# Reshaping a nanobody against a YlbF family regulator

The target is a YlbF family regulator from Peptococcaceae, possibly one domain of the full protein. Its binding site is a helical surface mixing hydrophobic and charged side chains.

Target sequence: MLGTGGVKVSLEKIYDMAVELGKAIAETEEFKDMKQSELAIMRNEDAAGLVEKLNNAKRGVERKKMLGELTEADAIEMGEIEKEVLSNQVVKQSFEANAMFNNFMQKISVKIRDGIREKSDHLV

The starting binder is a 116-residue nanobody: EVQLVESGGGQVETGGSLRLSCQASGSVSSESVTAWFRQRPGKEREFVATISAVLDSITYGSSVKGRFTISRDNAKSTVYLQMNSLKPEDTAVYYCYALVGLRLSWGQGTQVTVSS

Structure prediction before any mutation:
């Protein structure tokens, strides 16, 4: 009996499509630039040390926030550490490459939602 | 949060070998860039080796090239540093670092001591 009213897409197929999208994302300039910038940090003692300092400071702020102890002075100090970290060109380039990749991934998320909305609008 | 645990340090005579391990306790993917740094007594931290599986890239510091080999076992979420032809100058605390999207993880270090 030809009782199928439409094509059912299995979860396995959806997961396969997601993997293929991930492979394509890995070929983009945005992804490659981000990964190259990370490698550049890890080969540079000064850059790696600055990223370590930044991550330590962020952990400290997060701890104080969870304890209800975060002050305006803490925010000012964090801002000064960020300025110091971004004065290093290797680290700065990685921040910029990361921001570009994150912006690209946000656009990908929007396109996925567009596809959902387009299908729903067509059915209504 | 990813935590890194270094192991495999110890005392060895000049010319000997050691293998250091850096194991992630969390979901550190093969996307991370992993590096070994070392800090010799009274000296600043020094780059030793780095590996990126994504970029298919391995780089060594000039003082260890040809003697040390960095490698990765993705099934065990572990990065290794094979150290051959060890010299007293290699005596240091060795640290493992992993970077993903500007989030850096590091361990507490493992001591390597090379005796004359």
């Amino acid at each position: 009996m030809l009782g199928t009213g439409g094509v059912k897409v299995s979860l396995e197929k959806i997961y396969d499509m997601a993997v293929e999208l991930g492979k394509a994302i890995a070929e983009t300039e945005e992804f490659k630039d981000m990964k190259q910038s990370e490698l550049a940090i890890m080969r540079n003692e000064d850059a790696a040390g600055l990223v370590e300092k930044l991550n330590n400071a962020k952990r400290g702020v997060e701890r104080k926030k969870m304890l209800g102890e975060l002050t305006e002075a803490d925010a000012i100090e964090m801002g000064e550490i960020e300025k110091e970290v971004l004065s290093n060109q290797v680290v700065k380039q990685s921040f910029e490459a990361n921001a570009m990749f994150n912006n690209f991934m946000q656009k990908i998320s929007v396109k996925i939602r567009d596809g959902i909305r387009e299908k729903s609008d067509h059915l209504v | 949060e990813v935590q890194l645990v270094e192991s495999g340090g110890g005392q060895v005579e000049t010319g000997g070998s050691l293998r250091l391990s850096c194991q992630a306790s969390g979901s550190v993917s093969s996307e991370s860039v992993t590096a070994w740094f070392r800090q010799r007594p009274g000296k600043e931290r020094e780059f030793v080796a780095t590996i990126s599986a994504v970029l298919d890239s391995i780089t060594y510091g000039s003082s260890v090239k040809g003697r040390f080999t960095i490698s990765r076992d993705n099934a065990k979420s572990t990065v290794y540093l094979q150290m051959n032809s060890l010299k007293p100058e290699d005596t240091a605390v060795y640290y493992c670092y992993a970077l993903v999207g500007l989030r850096l993880s590091w361990g507490q270090g493992t001591q390597v001591t090379v005796s004359s």

Numbering is sequential along each chain, with no antibody scheme. All structures and binding outcomes here are computed, not measured. Each design is compared with the parent, the best binder so far, and its swaps carry forward only if it becomes the new parent.

## Y97->A and L102->P

In the binder's CDR3 loop, Y97 packs against target M42 and E52 and hydrogen-bonds to the latter. L102 touches target S94, F95 and N98, and its backbone bonds to target N55. True or false: this design is predicted to bind less tightly than the parent.

Result: False; predicted binding is roughly equal, and the parent stays. A97 only grazes target M42, while P102 keeps target F95 and the backbone bond. Binder W106 gains a hydrogen bond to target E52, perhaps compensating.

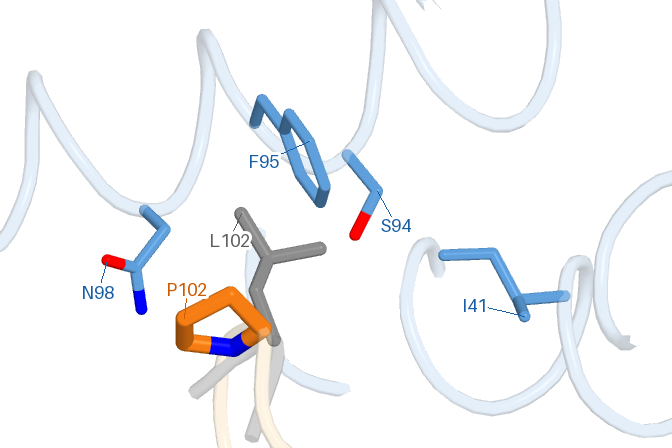
L102->P beside target I41, S94, F95 and N98, with the old side chain gray, the new one orange and the target blue. Here and below, any dashes link polar atoms that lie close in one sampled model; only those that persist from model to model count as bonds in the text.

## V28->I and S52->D

Neither V28 in the binder's CDR1 nor S52 in its CDR2 has a steady target contact. Could these swaps cost the binder some predicted grip?

Result: No, the modelled grip tightens, making this the new parent. I28 stays out of contact, but D52 forms a salt bridge with target K35 and rests against target L39. Binder L102 and L104 add backbone bonds to target E38 and R59, respectively. The charge pair is the likeliest reason, though the swaps come together.

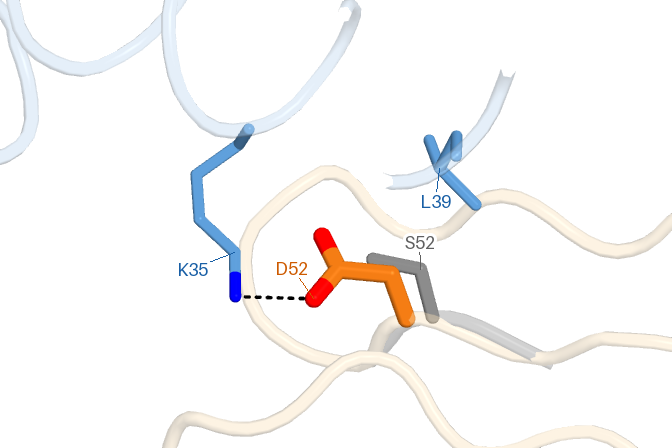
S52->D beside target K35 and L39.

## L104->A

Binder L104, in CDR3, lies against target M42, V51 and E52, with backbone bonds to target N55 and R59. Is the alanine design predicted to bind more tightly than the parent?

Result: No, far less tightly in the prediction, and no reliable pose emerges. Alanine is probably too small to cover this hydrophobic patch.

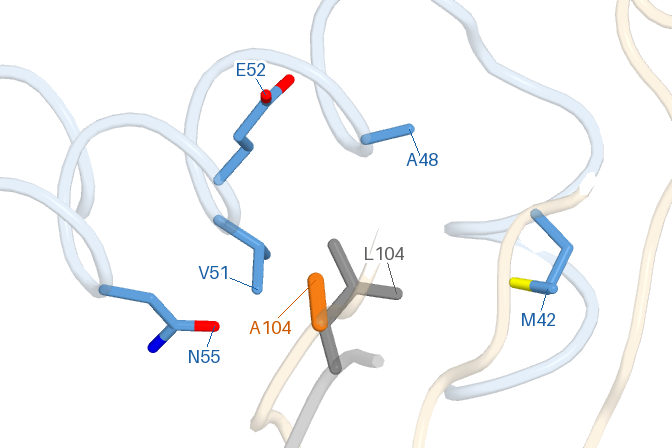
L104->A beside target M42, A48, V51, E52 and N55.

## T34->M

Binder T34, in CDR1, has no lasting contact with the target. With methionine swapped in, does the modelled binder hold on any differently?

Result: Yes, it is predicted to hold on better and becomes the parent. M34 also stays off the target, while binder E31 now touches target F31. The effect may be indirect, through the loop's shape.

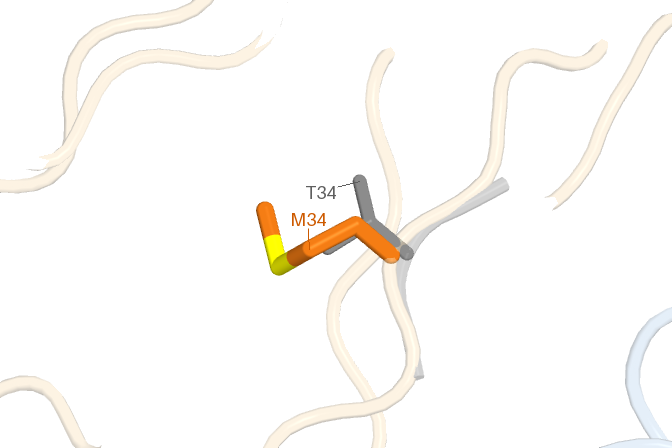
T34->M, with no target residue near enough to draw.

## V54->A and V100->L

Binder V54, in CDR2, touches target F31, and V100, in CDR3, only brushes target E38. Does this pair improve predicted binding?

Result: Yes, predicted binding improves, and both swaps join the parent. Each new residue keeps its predecessor's contact. Binder S57 settles against target L39, while binder E31 leaves target F31. These small shifts do not clearly explain the gain.

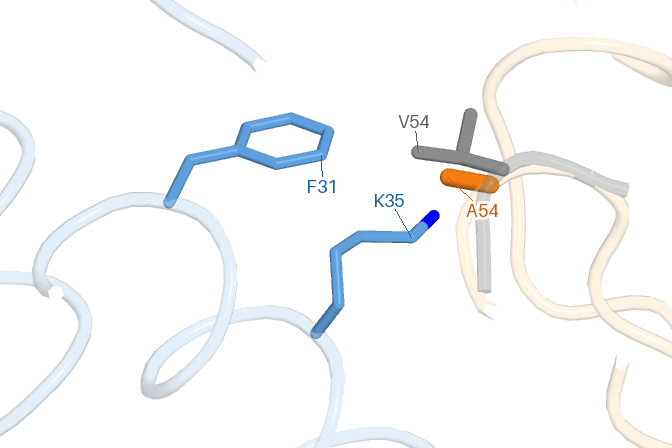
V54->A beside target F31 and K35.

## L100->R

Binder L100 just grazes target E38. True or false: arginine here weakens predicted binding.

Result: False; computed binding is about equal, so the parent stays. Despite its opposite charge, R100 makes no salt bridge with target E38 and remains marginal. Binder S57 loses target L39.

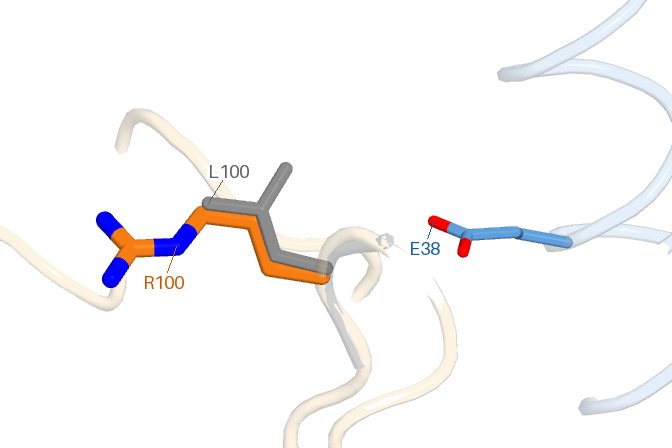
L100->R beside target E38.

## L104->Y

Binder L104 covers target M42, V51 and E52. Could tyrosine loosen the modelled grip?

Result: Yes, the predicted grip loosens sharply, with no dependable pose. The large, rigid ring probably does not fit. Together with alanine, this suggests a space of closely limited size.

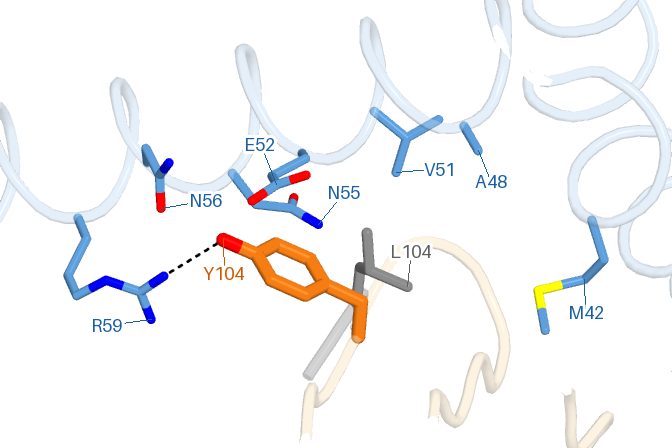
L104->Y beside target M42, A48, V51, E52, N55, N56 and R59.

## D52->E and R103->F

Binder D52 pairs with target K35 and touches target L39, while R103, in CDR3, skims target N55. Is this design predicted to bind more tightly than the parent?

Result: No, predicted binding is weaker. Binder E52 touches the same residues but lacks the salt bridge, and F103 only skims target N55 and R59. Binder L102 loses its bond to target E38. Glutamate's extra carbon may misplace the charge, though phenylalanine could contribute.

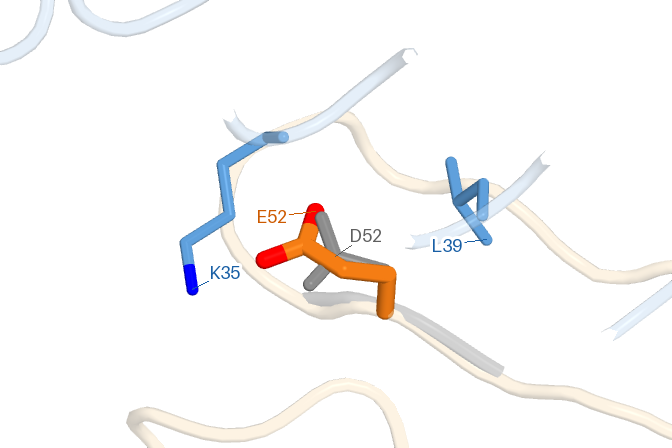
D52->E beside target K35 and L39.

## D52->S and L100->V

Binder D52 holds the salt bridge to target K35, and L100 brushes target E38. If we restore both starting residues, does the predicted hold change?

Result: Yes, the modelled binder loses much of its hold. The bridge disappears, S52 hardly reaches target L39, and V100 stays marginal. Binder S57 loses target L39 and L102 its bond to target E38. Since position 100 tolerates arginine, the missing aspartate is the likelier cause.

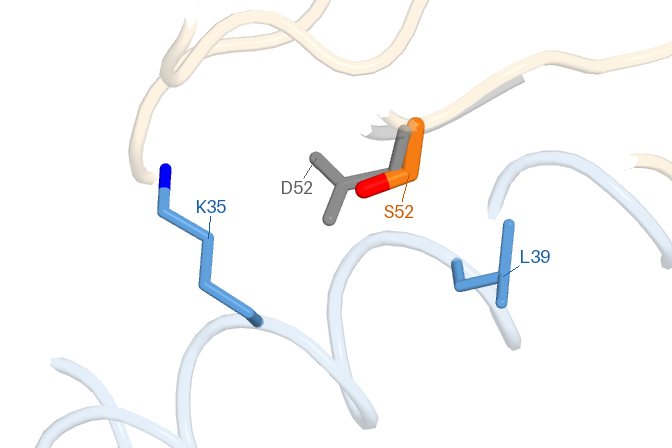
D52->S beside target K35 and L39.

## L102->N

Binder L102 sits on target S94, F95 and N98, with backbone bonds to target E38 and N55. Does asparagine improve predicted binding?

Result: No, it makes predicted binding worse. Of those target partners, only F95 and N55 remain. Proline kept the same two without a net penalty, albeit with another swap and an earlier parent, so the trouble may be a polar amide beside an aromatic ring.

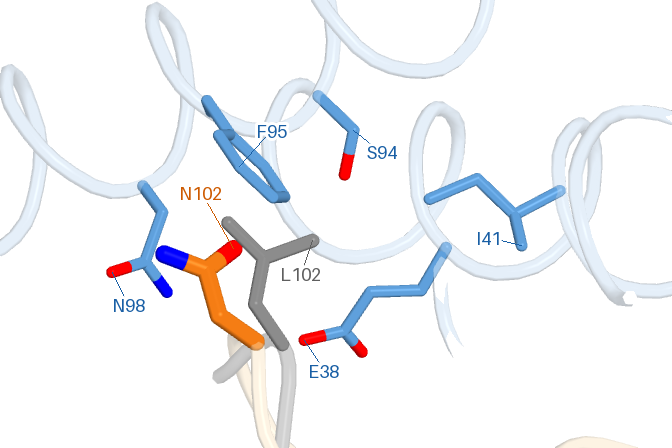
L102->N beside target E38, I41, S94, F95 and N98.

## L104->N

Binder L104 rests on target M42, V51 and E52. True or false: the asparagine design is predicted to bind less tightly than the parent.

Result: True, far less tightly in the model. N104 hydrogen-bonds to target N55 but loses target M42, and the binder's framework residues F37 and F47 each shed a contact. Asparagine is near leucine in size, so this spot apparently needs hydrophobicity too.

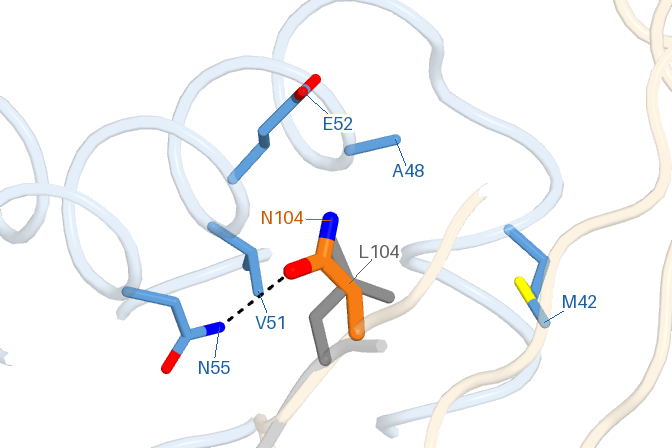
L104->N beside target M42, A48, V51, E52 and N55.

## L100->S

Binder L100 makes only glancing contact with target E38. Could serine cost some predicted grip?

Result: No, the modelled grip stays about as before, and so does the parent. S100 also just grazes target E38. Leucine, arginine and serine fare alike, probably because this side chain hardly engages the target.

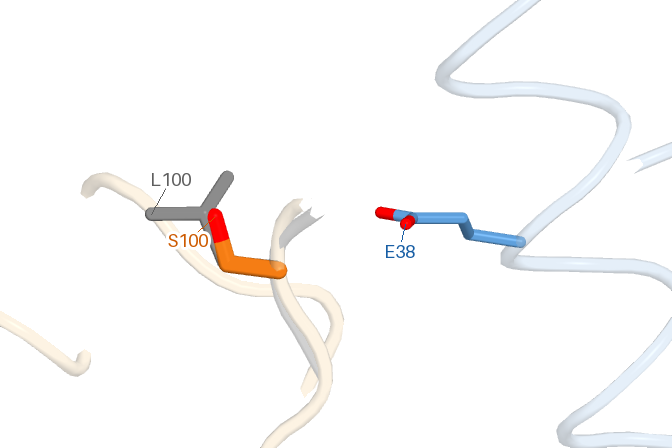
L100->S beside target E38.

## V33->L and L99->H

Binder V33, in CDR1, touches target E38, L39 and M42. L99, in CDR3, touches target E38, I41 and M42. Is this design predicted to bind more tightly than the parent?

Result: No, predicted binding is much weaker. L33 keeps its partners, but H99 loses target M42. The salt bridge from binder R45 to target E52 breaks, and like charges approach: binder E44 nears target E45, and binder D52 nears target E38. Added bulk or polarity may shift the whole binder.

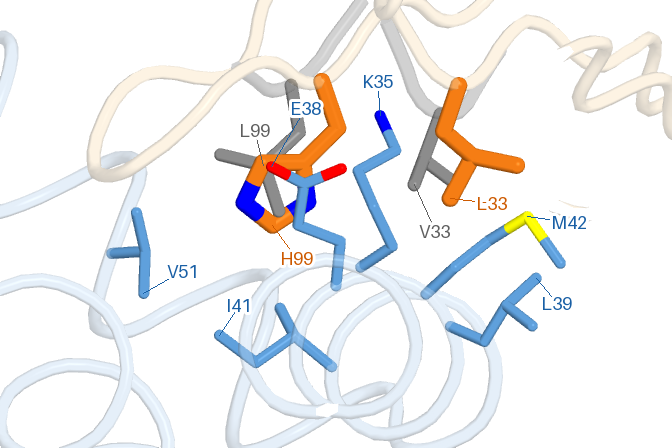
V33->L and L99->H beside target K35, E38, L39, I41, M42 and V51.

## L55->M and S57->G

In the binder's CDR2, L55 lies across target K35, Q36 and L39, and S57 touches target L39. With both swapped, does the modelled binder hold on any differently?

Result: Yes, its predicted hold drops steeply. M55 only grazes target Q36, and G57 hardly meets target L39. Binder D52 and A54 also lose packing. Two more flexible residues may let the loop slip off the helix.

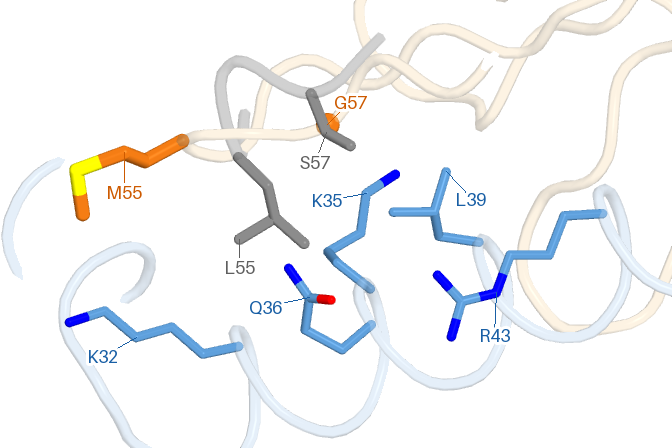
L55->M and S57->G beside target K32, K35, Q36, L39 and R43.

## S57->A and G101->K

Binder S57 touches target L39, and G101, in CDR3, bonds to target E38 through its backbone. Do these swaps improve predicted binding?

Result: No, they are roughly neutral in the model, and the parent stays. A57 only brushes target L39. K101 keeps the backbone bond, which needs no particular side chain, and adds no salt bridge.

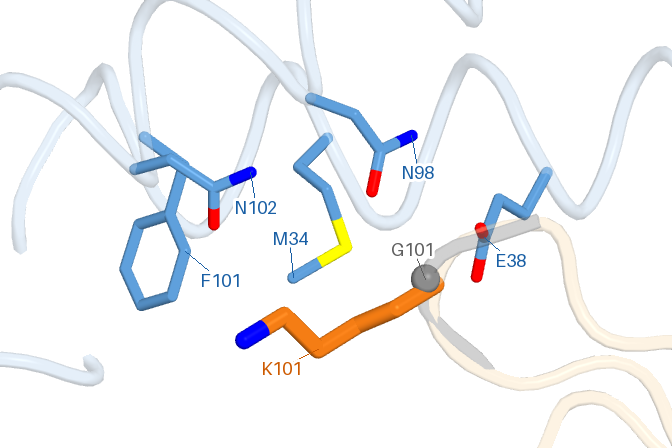
G101->K beside target M34, E38, N98, F101 and N102.

## V33->M and Y97->M

Binder V33 contacts target E38, L39 and M42, while Y97 contacts target M42 and hydrogen-bonds to target E52. True or false: this design is predicted to bind less tightly than the parent.

Result: True, computed binding is weaker. M33 keeps its partners, M97 retains only target M42, and binder F37 and F47 lose packing. Tyrosine's removal was tolerated alongside L102->P, so crowding at position 33 is a plausible but unproven cause.

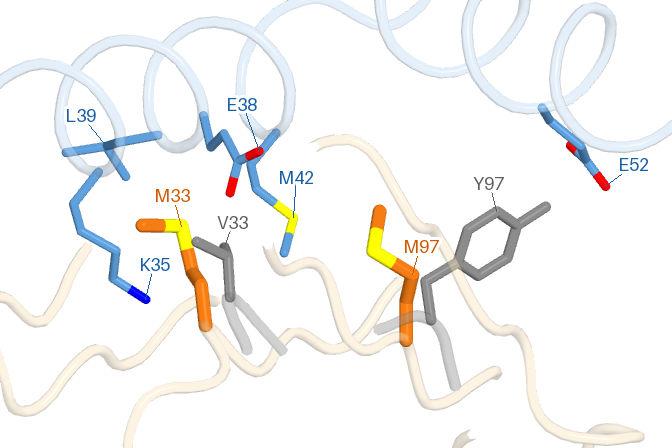
V33->M and Y97->M beside target K35, E38, L39, M42 and E52.

## L102->I and L104->V

Binder L102 covers target S94, F95 and N98, and L104 covers target M42, V51 and E52. Could these swaps cost some predicted grip?

Result: Yes, the modelled grip loosens greatly, and no convincing pose is found. Both replacements are hydrophobic but branch closer to the backbone, which may spoil the fit. Earlier swaps at 104 make valine the stronger suspect.

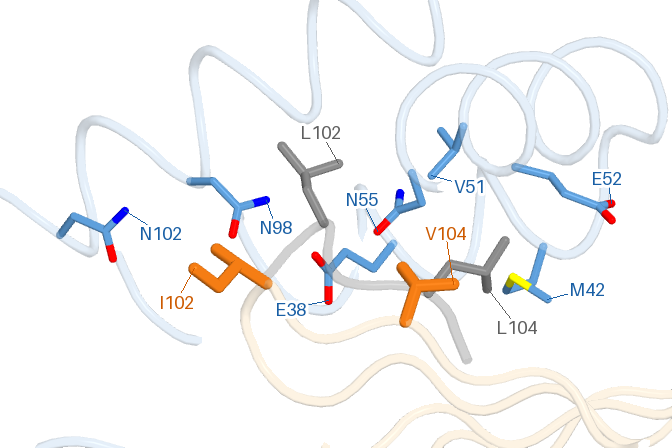
L102->I and L104->V laid onto the parent's pose, beside target E38, M42, V51, E52, N55, N98 and N102.

## T50->R and L102->M

Binder T50, in CDR2, packs against target R43, and L102 against target S94, F95 and N98. Is this design predicted to bind more tightly than the parent?

Result: No, predicted binding is far weaker, without a trustworthy pose. A bulky positive charge beside target R43 could clash or repel, though methionine's share is unknown.

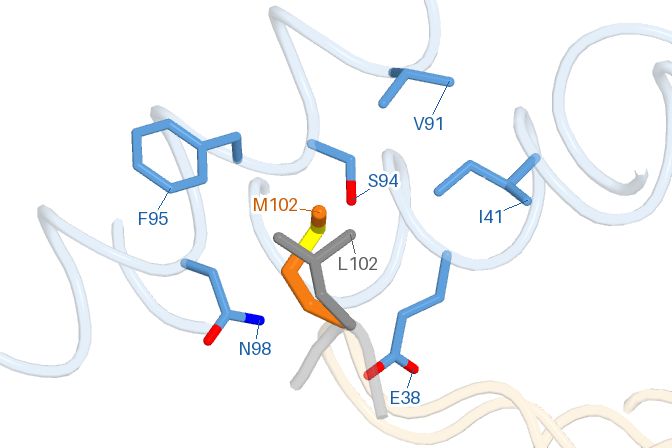
L102->M beside target E38, I41, V91, S94, F95 and N98.

## L99->K

Binder L99 nestles against target E38, I41 and M42. With lysine swapped in, does the predicted hold change?

Result: Yes, the modelled binder loses hold badly and finds no reliable pose. Although target E38 is nearby, putting a charge against target I41 and M42 probably costs more than any pairing returns.

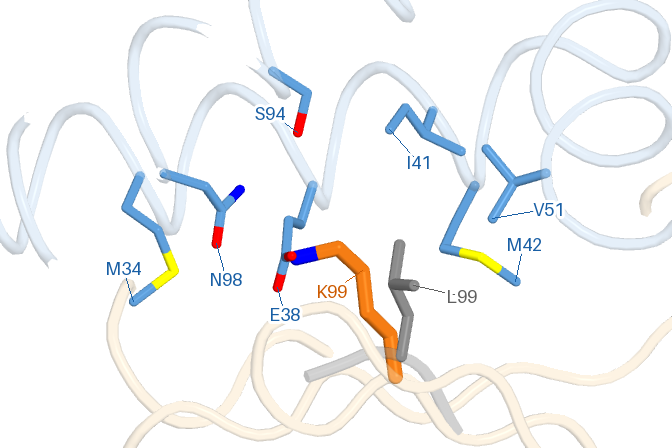
L99->K laid onto the parent's pose, beside target M34, E38, I41, M42, V51, S94 and N98.

## The overall best design

The best design carries V28->I, T34->M, S52->D, V54->A and V100->L. It is predicted to bind far better than the start, with a confidently modelled interface.

Final sequence: EVQLVESGGGQVETGGSLRLSCQASGSISSESVMAWFRQRPGKEREFVATIDAALDSITYGSSVKGRFTISRDNAKSTVYLQMNSLKPEDTAVYYCYALLGLRLSWGQGTQVTVSS

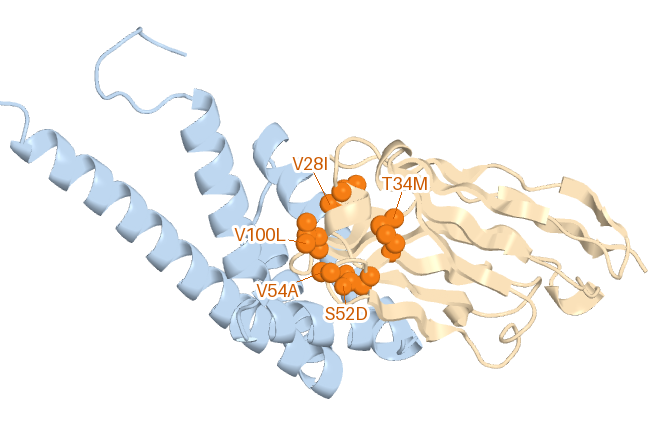
The final complex, with the target pale blue, the binder pale orange and side chains changed from the start as orange spheres.

## What this target wants

The predictions favor a close hydrophobic fit around target I41, M42 and V51, supplied by binder L104 and L99. Smaller, larger and polar replacements at 104 all fare poorly, as does lysine at 99. Paired swaps suggest keeping a compact V33 and keeping L55 against target L39, while binder position 102 appears to prefer a nonpolar side chain against target F95.

Around that core, the predictions favor aspartate at binder position 52, where it reaches target K35, and the backbone bonds that CDR3 makes to target E38, N55 and R59. They also favor binder M34, which has no steady target contact. Binder positions 100 and 101 look tolerant, but added positive charge there brings no predicted gain. The swaps to avoid are those that bury polar groups, reshape the central leucines or, less certainly, put positive charge beside target R43.